Nanobody variants against a Fusobacterium lysozyme inhibitor domain protein

The target is a C-type lysozyme inhibitor domain-containing protein from Fusobacterium, possibly a single domain of it. The site spans several beta strands and a neighbouring loop, and mixes hydrophobic and charged side chains.

Target sequence: MKKFLLLAVLALGLVACGQKEEAKVEEATQVEQAVETPAAEEEVITFTREDGEANIVVKSSDKFETATIVIEDQEYAAKRVEAADGVKVATEDEKISVHFKNDYGVLEMDGTEVNLTVVKE

The binder is a 119-residue nanobody (VHH), starting from: EVQLVESGGGLVQPGGSLRLSCAASGFNFESISLSWVRQAPGKGLEWVATIRHDGGSTDYVDSVKGRFTISRDNAKKSLYLQMNSLRAEDTAVYYCAKFFRNVEILQYRGQGTLVTVSS

Backbone model:
Amino acid sequence: MKKFLLLAVLALGLVACGQKEEAKVEEATQVEQAVETPAAEEEVITFTREDGEANIVVKSSDKFETATIVIEDQEYAAKRVEAADGVKVATEDEKISVHFKNDYGVLEMDGTEVNLTVVKE
Amino acid sequence: EVQLVESGGGLVQPGGSLRLSCAASGFNFESISLSWVRQAPGKGLEWVATIRHDGGSTDYVDSVKGRFTISRDNAKKSLYLQMNSLRAEDTAVYYCAKFFRNVEILQYRGQGTLVTVSS
Repeated sequence: MKKFLLLAVLALGLVACGQKEEAKVEEATQVEQAVETPAAEEEVITFTREDGEANIVVKSSDKFETATIVIEDQEYAAKRVEAADGVKVATEDEKISVHFKNDYGVLEMDGTEVNLTVVKE
Repeated sequence: EVQLVESGGGLVQPGGSLRLSCAASGFNFESISLSWVRQAPGKGLEWVATIRHDGGSTDYVDSVKGRFTISRDNAKKSLYLQMNSLRAEDTAVYYCAKFFRNVEILQYRGQGTLVTVSS
């Protein structure tokens, strides 16, 4: 048994597709992971609120296709949504969103709008 | 999908009146403030008027105060602009929009409706 069929791994012309690609992909993935570490792919934007409440943070590792909105130590998962200009990220239920462009933004939460200014260093 | 569709534009003589309408869908219309903005030929976007989500507050650019009235009907998901005493300088494409004027961020707008004020 280990005889032919093992050697004939011919099925493997096929397998070279199934199992091996996965393994090779993992190695490529491993390389990518080694690269992704710091690439500081996480973008972090801090905003001051015009209403004087604590700053908020919007952060993302995929250019705001998804994002985390941080308000008073609570984290809200958000996704990029359609906007006429700038970038808007919103929670799935759309109760919380941040829309920003250049140095400014707007937080929408619970039916209220709060103007935001990007914190520069 | 957010949709805003403006209508009611046209050619009108100075001193005349027009009423613009905007039909909205794809968002919670009754929860947001909405605006009219306009763009004259060869010029940038100008904010015209804003109405609060419940209709309880309105604000206008100085050049249209006393002549234009913004209103909304939340049951019909519609926004309106009554324009009276029209002047040549009111000639523009008018857009129904969600516009944060203090930070100049345009969130949504429609395709616009052309208003031409000319003899």

Numbering is sequential along each chain and follows no antibody scheme. All structures and effects on binding here are computed predictions, not laboratory measurements. Each round makes one or two swaps in the template, meaning the best design so far. The swaps lie in the binder's CDR3 loop unless noted.

1. I32H replaces Ile32 in CDR1, which has no steady contact with the target. The mutant is predicted to bind more avidly than the starting design and becomes the template. His32 only grazes target Glu108. A polar ring may suit that acidic neighbour better than a hydrocarbon does, though so faint a contact explains little.

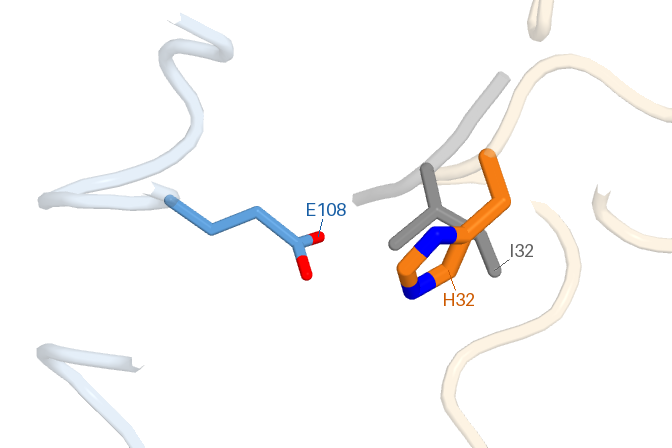
I32H beside target Glu108, with the old side chain gray, the new one orange and the target blue. Each close-up shows one of several predicted models, with close polar atoms joined by dashes; the description keeps to bonds found in a majority of the models.

2. V103T and I105T put hydroxyl groups on two aliphatic positions. Val103 rests against target Tyr104 and Asn115, and Ile105 against target His99, Phe100, Lys101 and Gly105. The pair sharply reduces predicted binding. The variant cannot be placed reliably on the target. Burying polar groups is a plausible cost, but neither swap can be singled out.

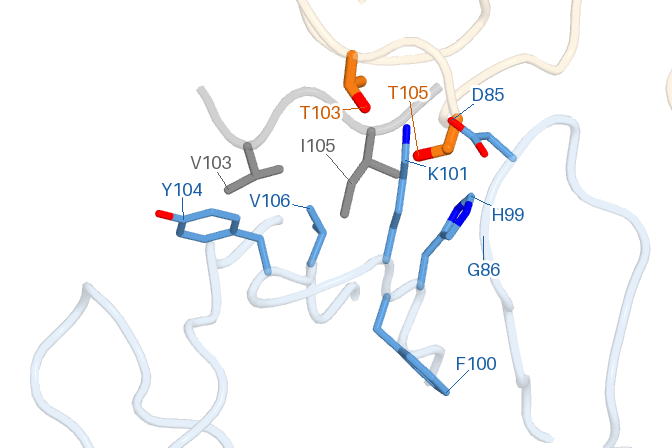
V103T and I105T laid onto the template's pose, with target residues including His99, Phe100, Lys101 and Tyr104.

3. L106Y changes a leucine that lies against target Ala84 and shares a backbone-to-backbone hydrogen bond with target Asp85. Modelled engagement falls far below the template's. No dependable binding arrangement emerges, perhaps because the larger ring cannot fit while the two backbones stay paired.

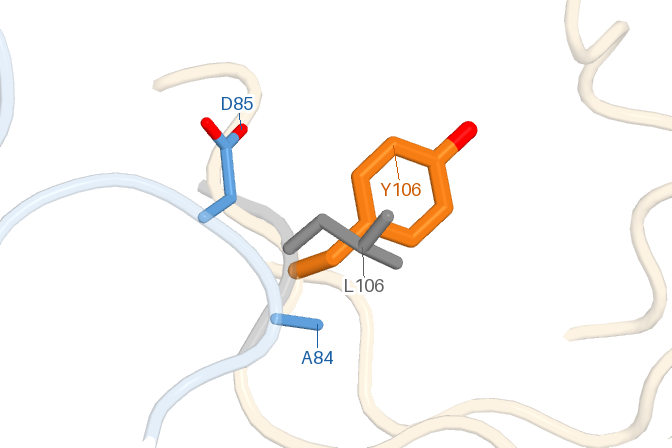
L106Y with target Ala84 and Asp85.

4. K98R and Q107H come together. Lys98 forms a salt bridge with target Glu113. Gln107 pairs its backbone with target Ala84, leans on target Lys88 and His99, and hydrogen bonds to target His99 and Glu108. The computed verdict is strongly unfavorable, and the binder's position becomes uncertain. A rigid histidine might miss glutamine's partners, although this round alone cannot separate the two swaps.

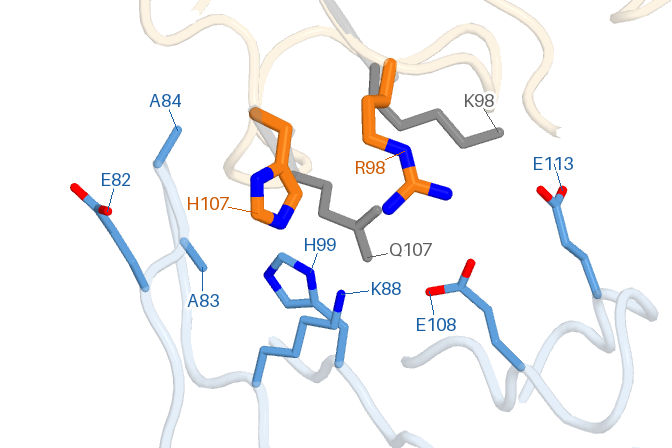
K98R and Q107H laid onto the template's pose, with target Ala84, Lys88, His99, Glu108 and Glu113 among the residues drawn.

5. I105L moves a methyl branch on the side chain that sits against target His99, Phe100, Lys101 and Gly105. The predicted association is much weaker than the template's, with no convincing placement. Size and hydrophobicity hardly change, so this patch probably selects for isoleucine's shape.

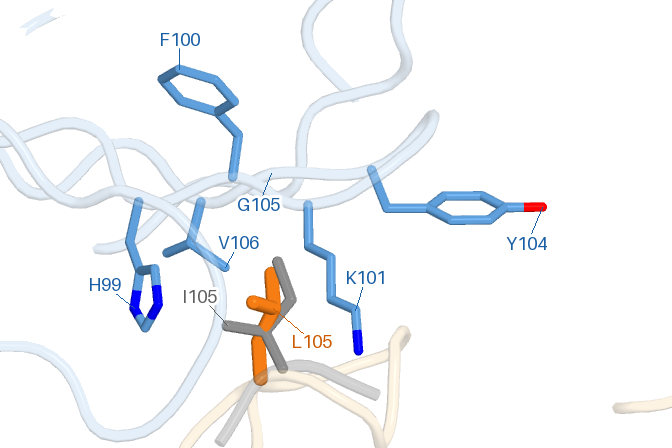
I105L with target His99, Phe100, Lys101, Tyr104, Gly105 and Val106.

6. E104G removes the side chain of binder Glu104, which only brushes target Lys101. Predicted binding is improved, and the swap joins I32H in the template. Gly104 has the same marginal contact, so the contacts do not explain the gain. Glycine may let the loop bend more easily between binder Val103 and Ile105.

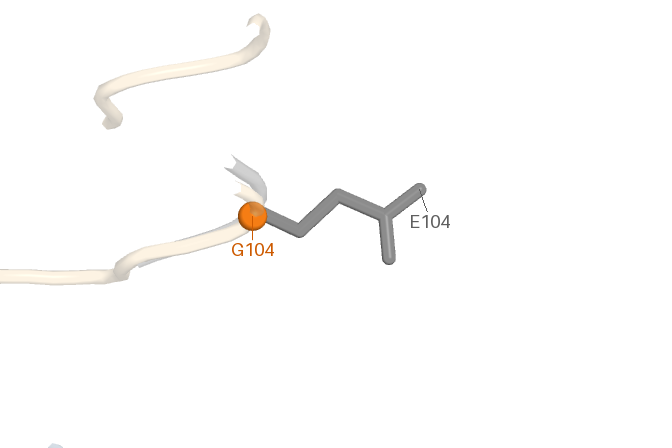
E104G, with no target residue close enough to be drawn.

7. L106I substitutes an isomer for the leucine that meets target Ala84 and the backbone of target Asp85. The mutant is expected to bind far less avidly than the template. It finds no reliable position, possibly because branching next to the main chain disturbs the backbone pairing.

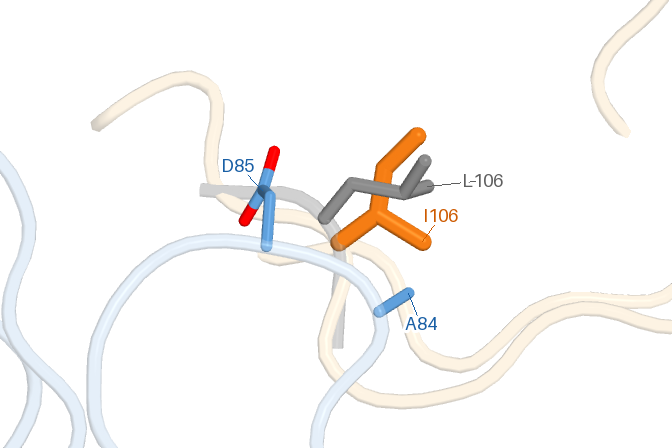
L106I with target Ala84 and Asp85.

8. K98R is combined with N102D. Lys98 pairs with target Glu113, while Asn102 skims target Asn115. Together the swaps boost predicted binding, and both enter the template. Arg98 forms salt bridges with target Glu108 and Glu113, and Asp102 still only skims target Asn115. Arginine's broad charged group is the likelier contributor, though neither swap is tested alone. Its acceptance here also points toward Q107H as the problem in round 4.

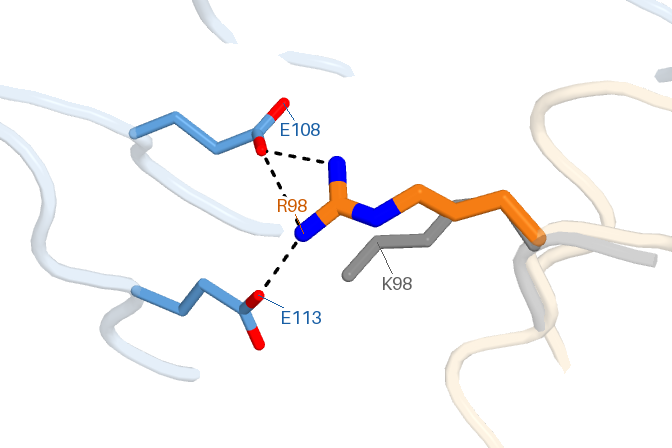
K98R with target Glu108 and Glu113.

9. V103D places a carboxylate where valine contacts target Tyr104 and Asn115. Computed engagement is greatly reduced relative to the template, and no trustworthy complex results. Aspartate would probably have to shed water here while giving up valine's nonpolar contact with the target's ring.

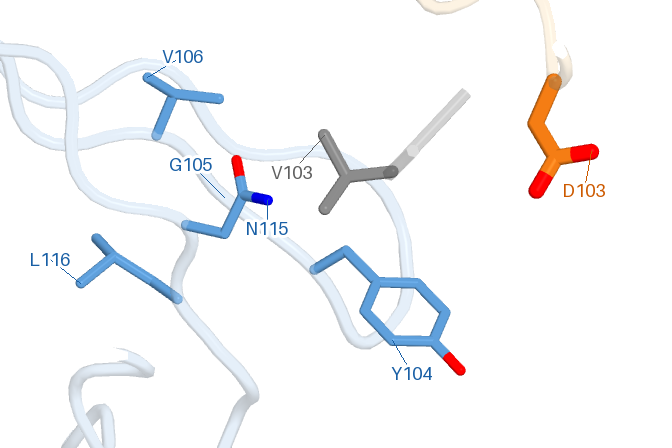
V103D laid onto the template's pose, with target Tyr104, Gly105, Val106, Asn115 and Leu116.

10. F100M and Y108F alter two binder aromatics. Phe100 lies against target Val106 and Glu113, and Tyr108 hydrogen bonds to target Lys88. The prediction is heavily unfavorable, leaving the binding geometry unresolved. One swap removes a flat packing surface and the other a hydroxyl, and either or both could be responsible.

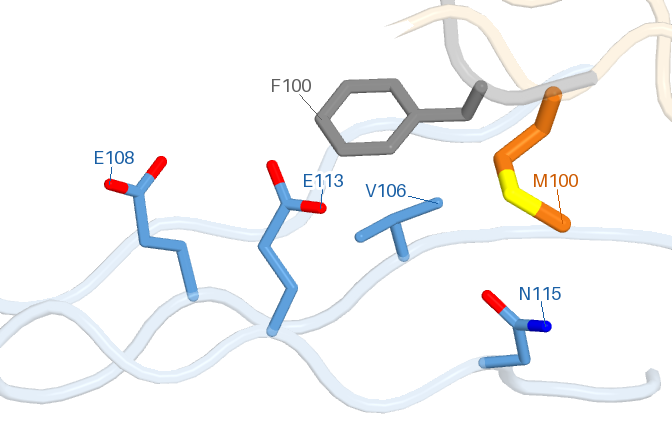
F100M with target Val106, Glu108, Glu113 and Asn115.

11. G104L adds a branched side chain at binder Gly104, which is in slight contact with target Lys101. The modelled hold on the target is much weaker than the template's. Leu104 still only brushes that lysine, and the binder shifts on the target. The bulk may reshape the loop without earning useful contact.

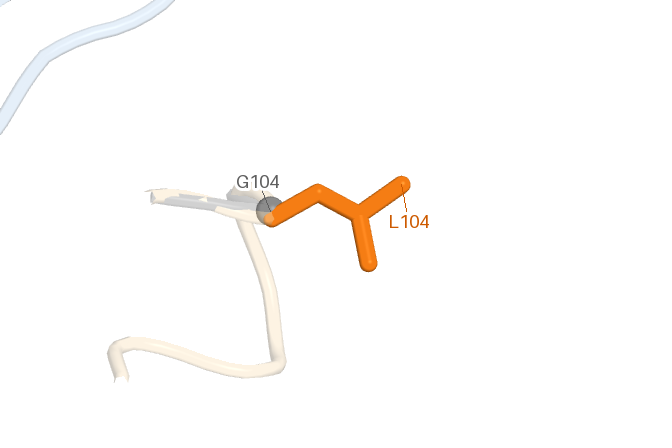
G104L, with no target residue near enough to show.

12. F100Y adds a hydroxyl to the binder ring that rests on target Val106 and Glu113. Predicted binding is severely impaired. With no credible placement to inspect, the cause is uncertain, but there may be no room for a polar extension at the ring's tip.

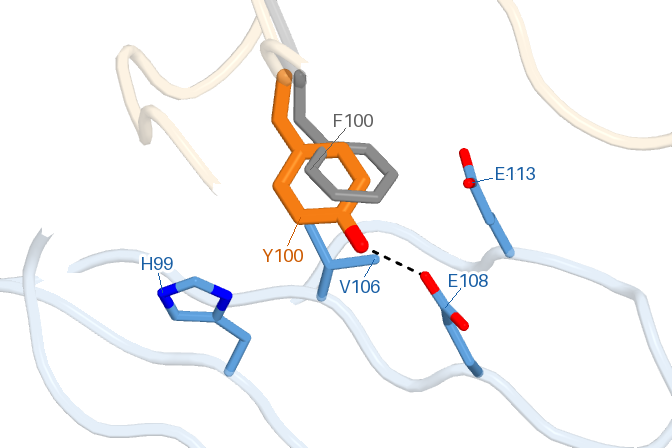
F100Y with target His99, Val106, Glu108 and Glu113.

13. F100R and Y108I replace the binder's ring against target Val106 and Glu113 and its tyrosine bonded to target Lys88. This mutant is predicted to bind much less avidly than the template. Arg100 keeps contact with target Val106, forms a salt bridge with target Glu113 and, like binder Asp102, gains a hydrogen bond to target Asn115. However, Ile108 merely grazes target Ala84, and binder Gln107 loses its contact with target Lys88 and its hydrogen bonds to target His99 and Glu108. The disrupted network seems to outweigh the new bonds, though each swap's share is unknown.

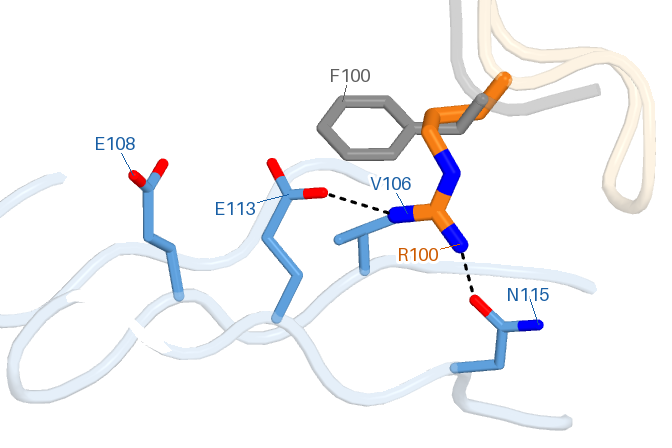
F100R with target Val106, Glu108, Glu113 and Asn115.

14. Q107D shortens and charges the side chain that leans on target Lys88 and hydrogen bonds to target His99 and Glu108. The swap greatly reduces computed binding. Asp107 keeps the backbone bond to target Ala84 and contact with target His99, and gains a salt bridge with target Lys88. But glutamine's side-chain hydrogen bonds are gone, the new charge sits near target Glu108, and binder Tyr108 loses its bond to target Lys88. Repulsion and lost bonds probably cost more than the salt bridge returns.

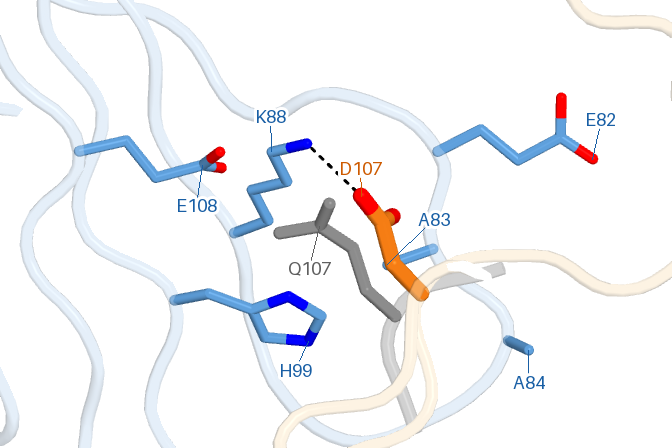
Q107D with target residues including Ala84, Lys88, His99 and Glu108.

15. G104Y puts an aromatic ring at the binder glycine that just reaches target Lys101. Predicted engagement is far poorer than the template's, and the variant has no well-defined position. As with leucine, the result suggests that this part of the loop benefits from glycine's small size or flexibility.

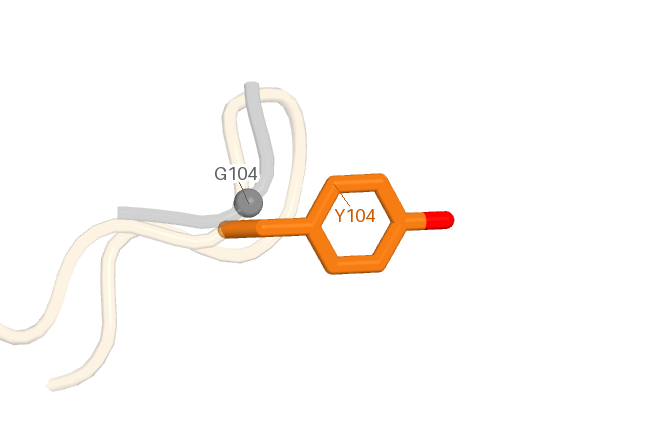
G104Y, with no target residue within drawing range.

16. Q107E keeps the length of the glutamine bonded to target His99 and Glu108 but turns its amide into a carboxylate. The modelled verdict is strongly unfavorable, with no reliable complex. Glutamate normally cannot donate a hydrogen bond and would likely repel target Glu108, consistent with the aspartate result.

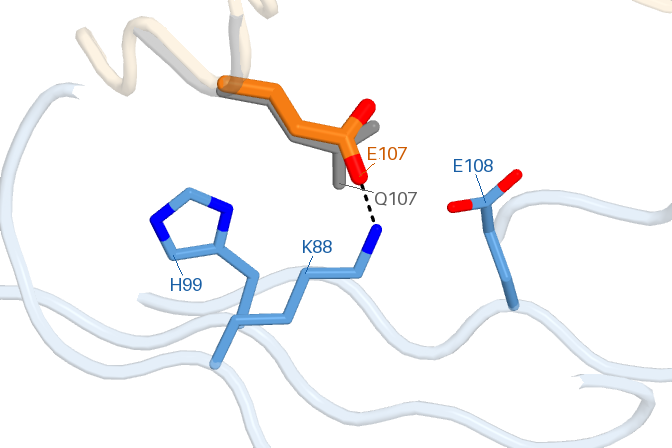
Q107E with target Lys88, His99 and Glu108.

17. V103N brings a neutral amide to the position where valine meets target Tyr104 and Asn115. The predicted interaction is far weaker than the template's, and the binder's placement is doubtful. Alongside the aspartate and threonine variants, this suggests that polarity is unwelcome here even without charge.

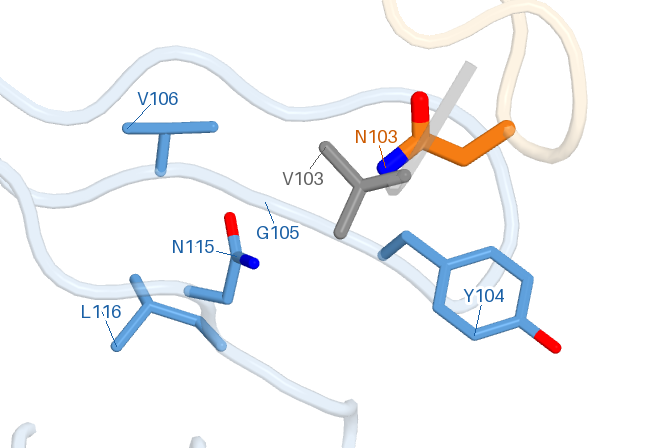
V103N laid onto the template's pose, with target Tyr104, Gly105, Val106, Asn115 and Leu116.

The best design overall is the template from round 8, carrying I32H, K98R, N102D and E104G. It is predicted to bind far better than the start, and its interface is modelled with confidence.

Final sequence: EVQLVESGGGLVQPGGSLRLSCAASGFNFESHSLSWVRQAPGKGLEWVATIRHDGGSTDYVDSVKGRFTISRDNAKKSLYLQMNSLRAEDTAVYYCARFFRDVGILQYRGQGTLVTVSS

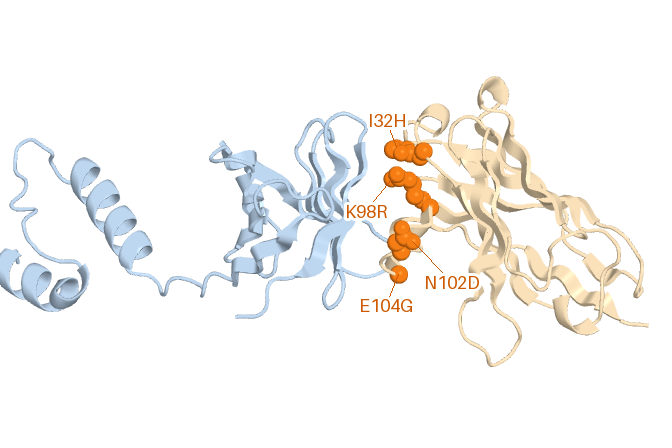
The final complex, with the target pale blue, the binder pale orange and side chains that differ from the start as orange spheres.

The predictions favor an interface carried by CDR3, with closely fitted hydrophobic side chains. Binder Phe100 covers target Val106, binder Val103 meets target Tyr104, and binder Ile105 sits against target His99, Phe100 and Gly105. Binder Leu106 lies on target Ala84 while its backbone pairs with target Asp85.

For the polar contacts, they favor binder Arg98 spanning target Glu108 and Glu113, and a neutral Gln107 bonded to target His99 and Glu108. Binder Tyr108 bonds to target Lys88, although it is never changed alone. At the binder's margins, Gly104 and His32 are preferred, and Asp102 is accepted alongside Arg98.

The changes to avoid in the binder are polar residues at 103, bulky hydrophobic ones at 104 and acids at 107. Even close relatives fare badly at 100, 105 and 106, and a new salt bridge is not predicted to pay off when the hydrogen bonds of Gln107 and Tyr108 are lost with it.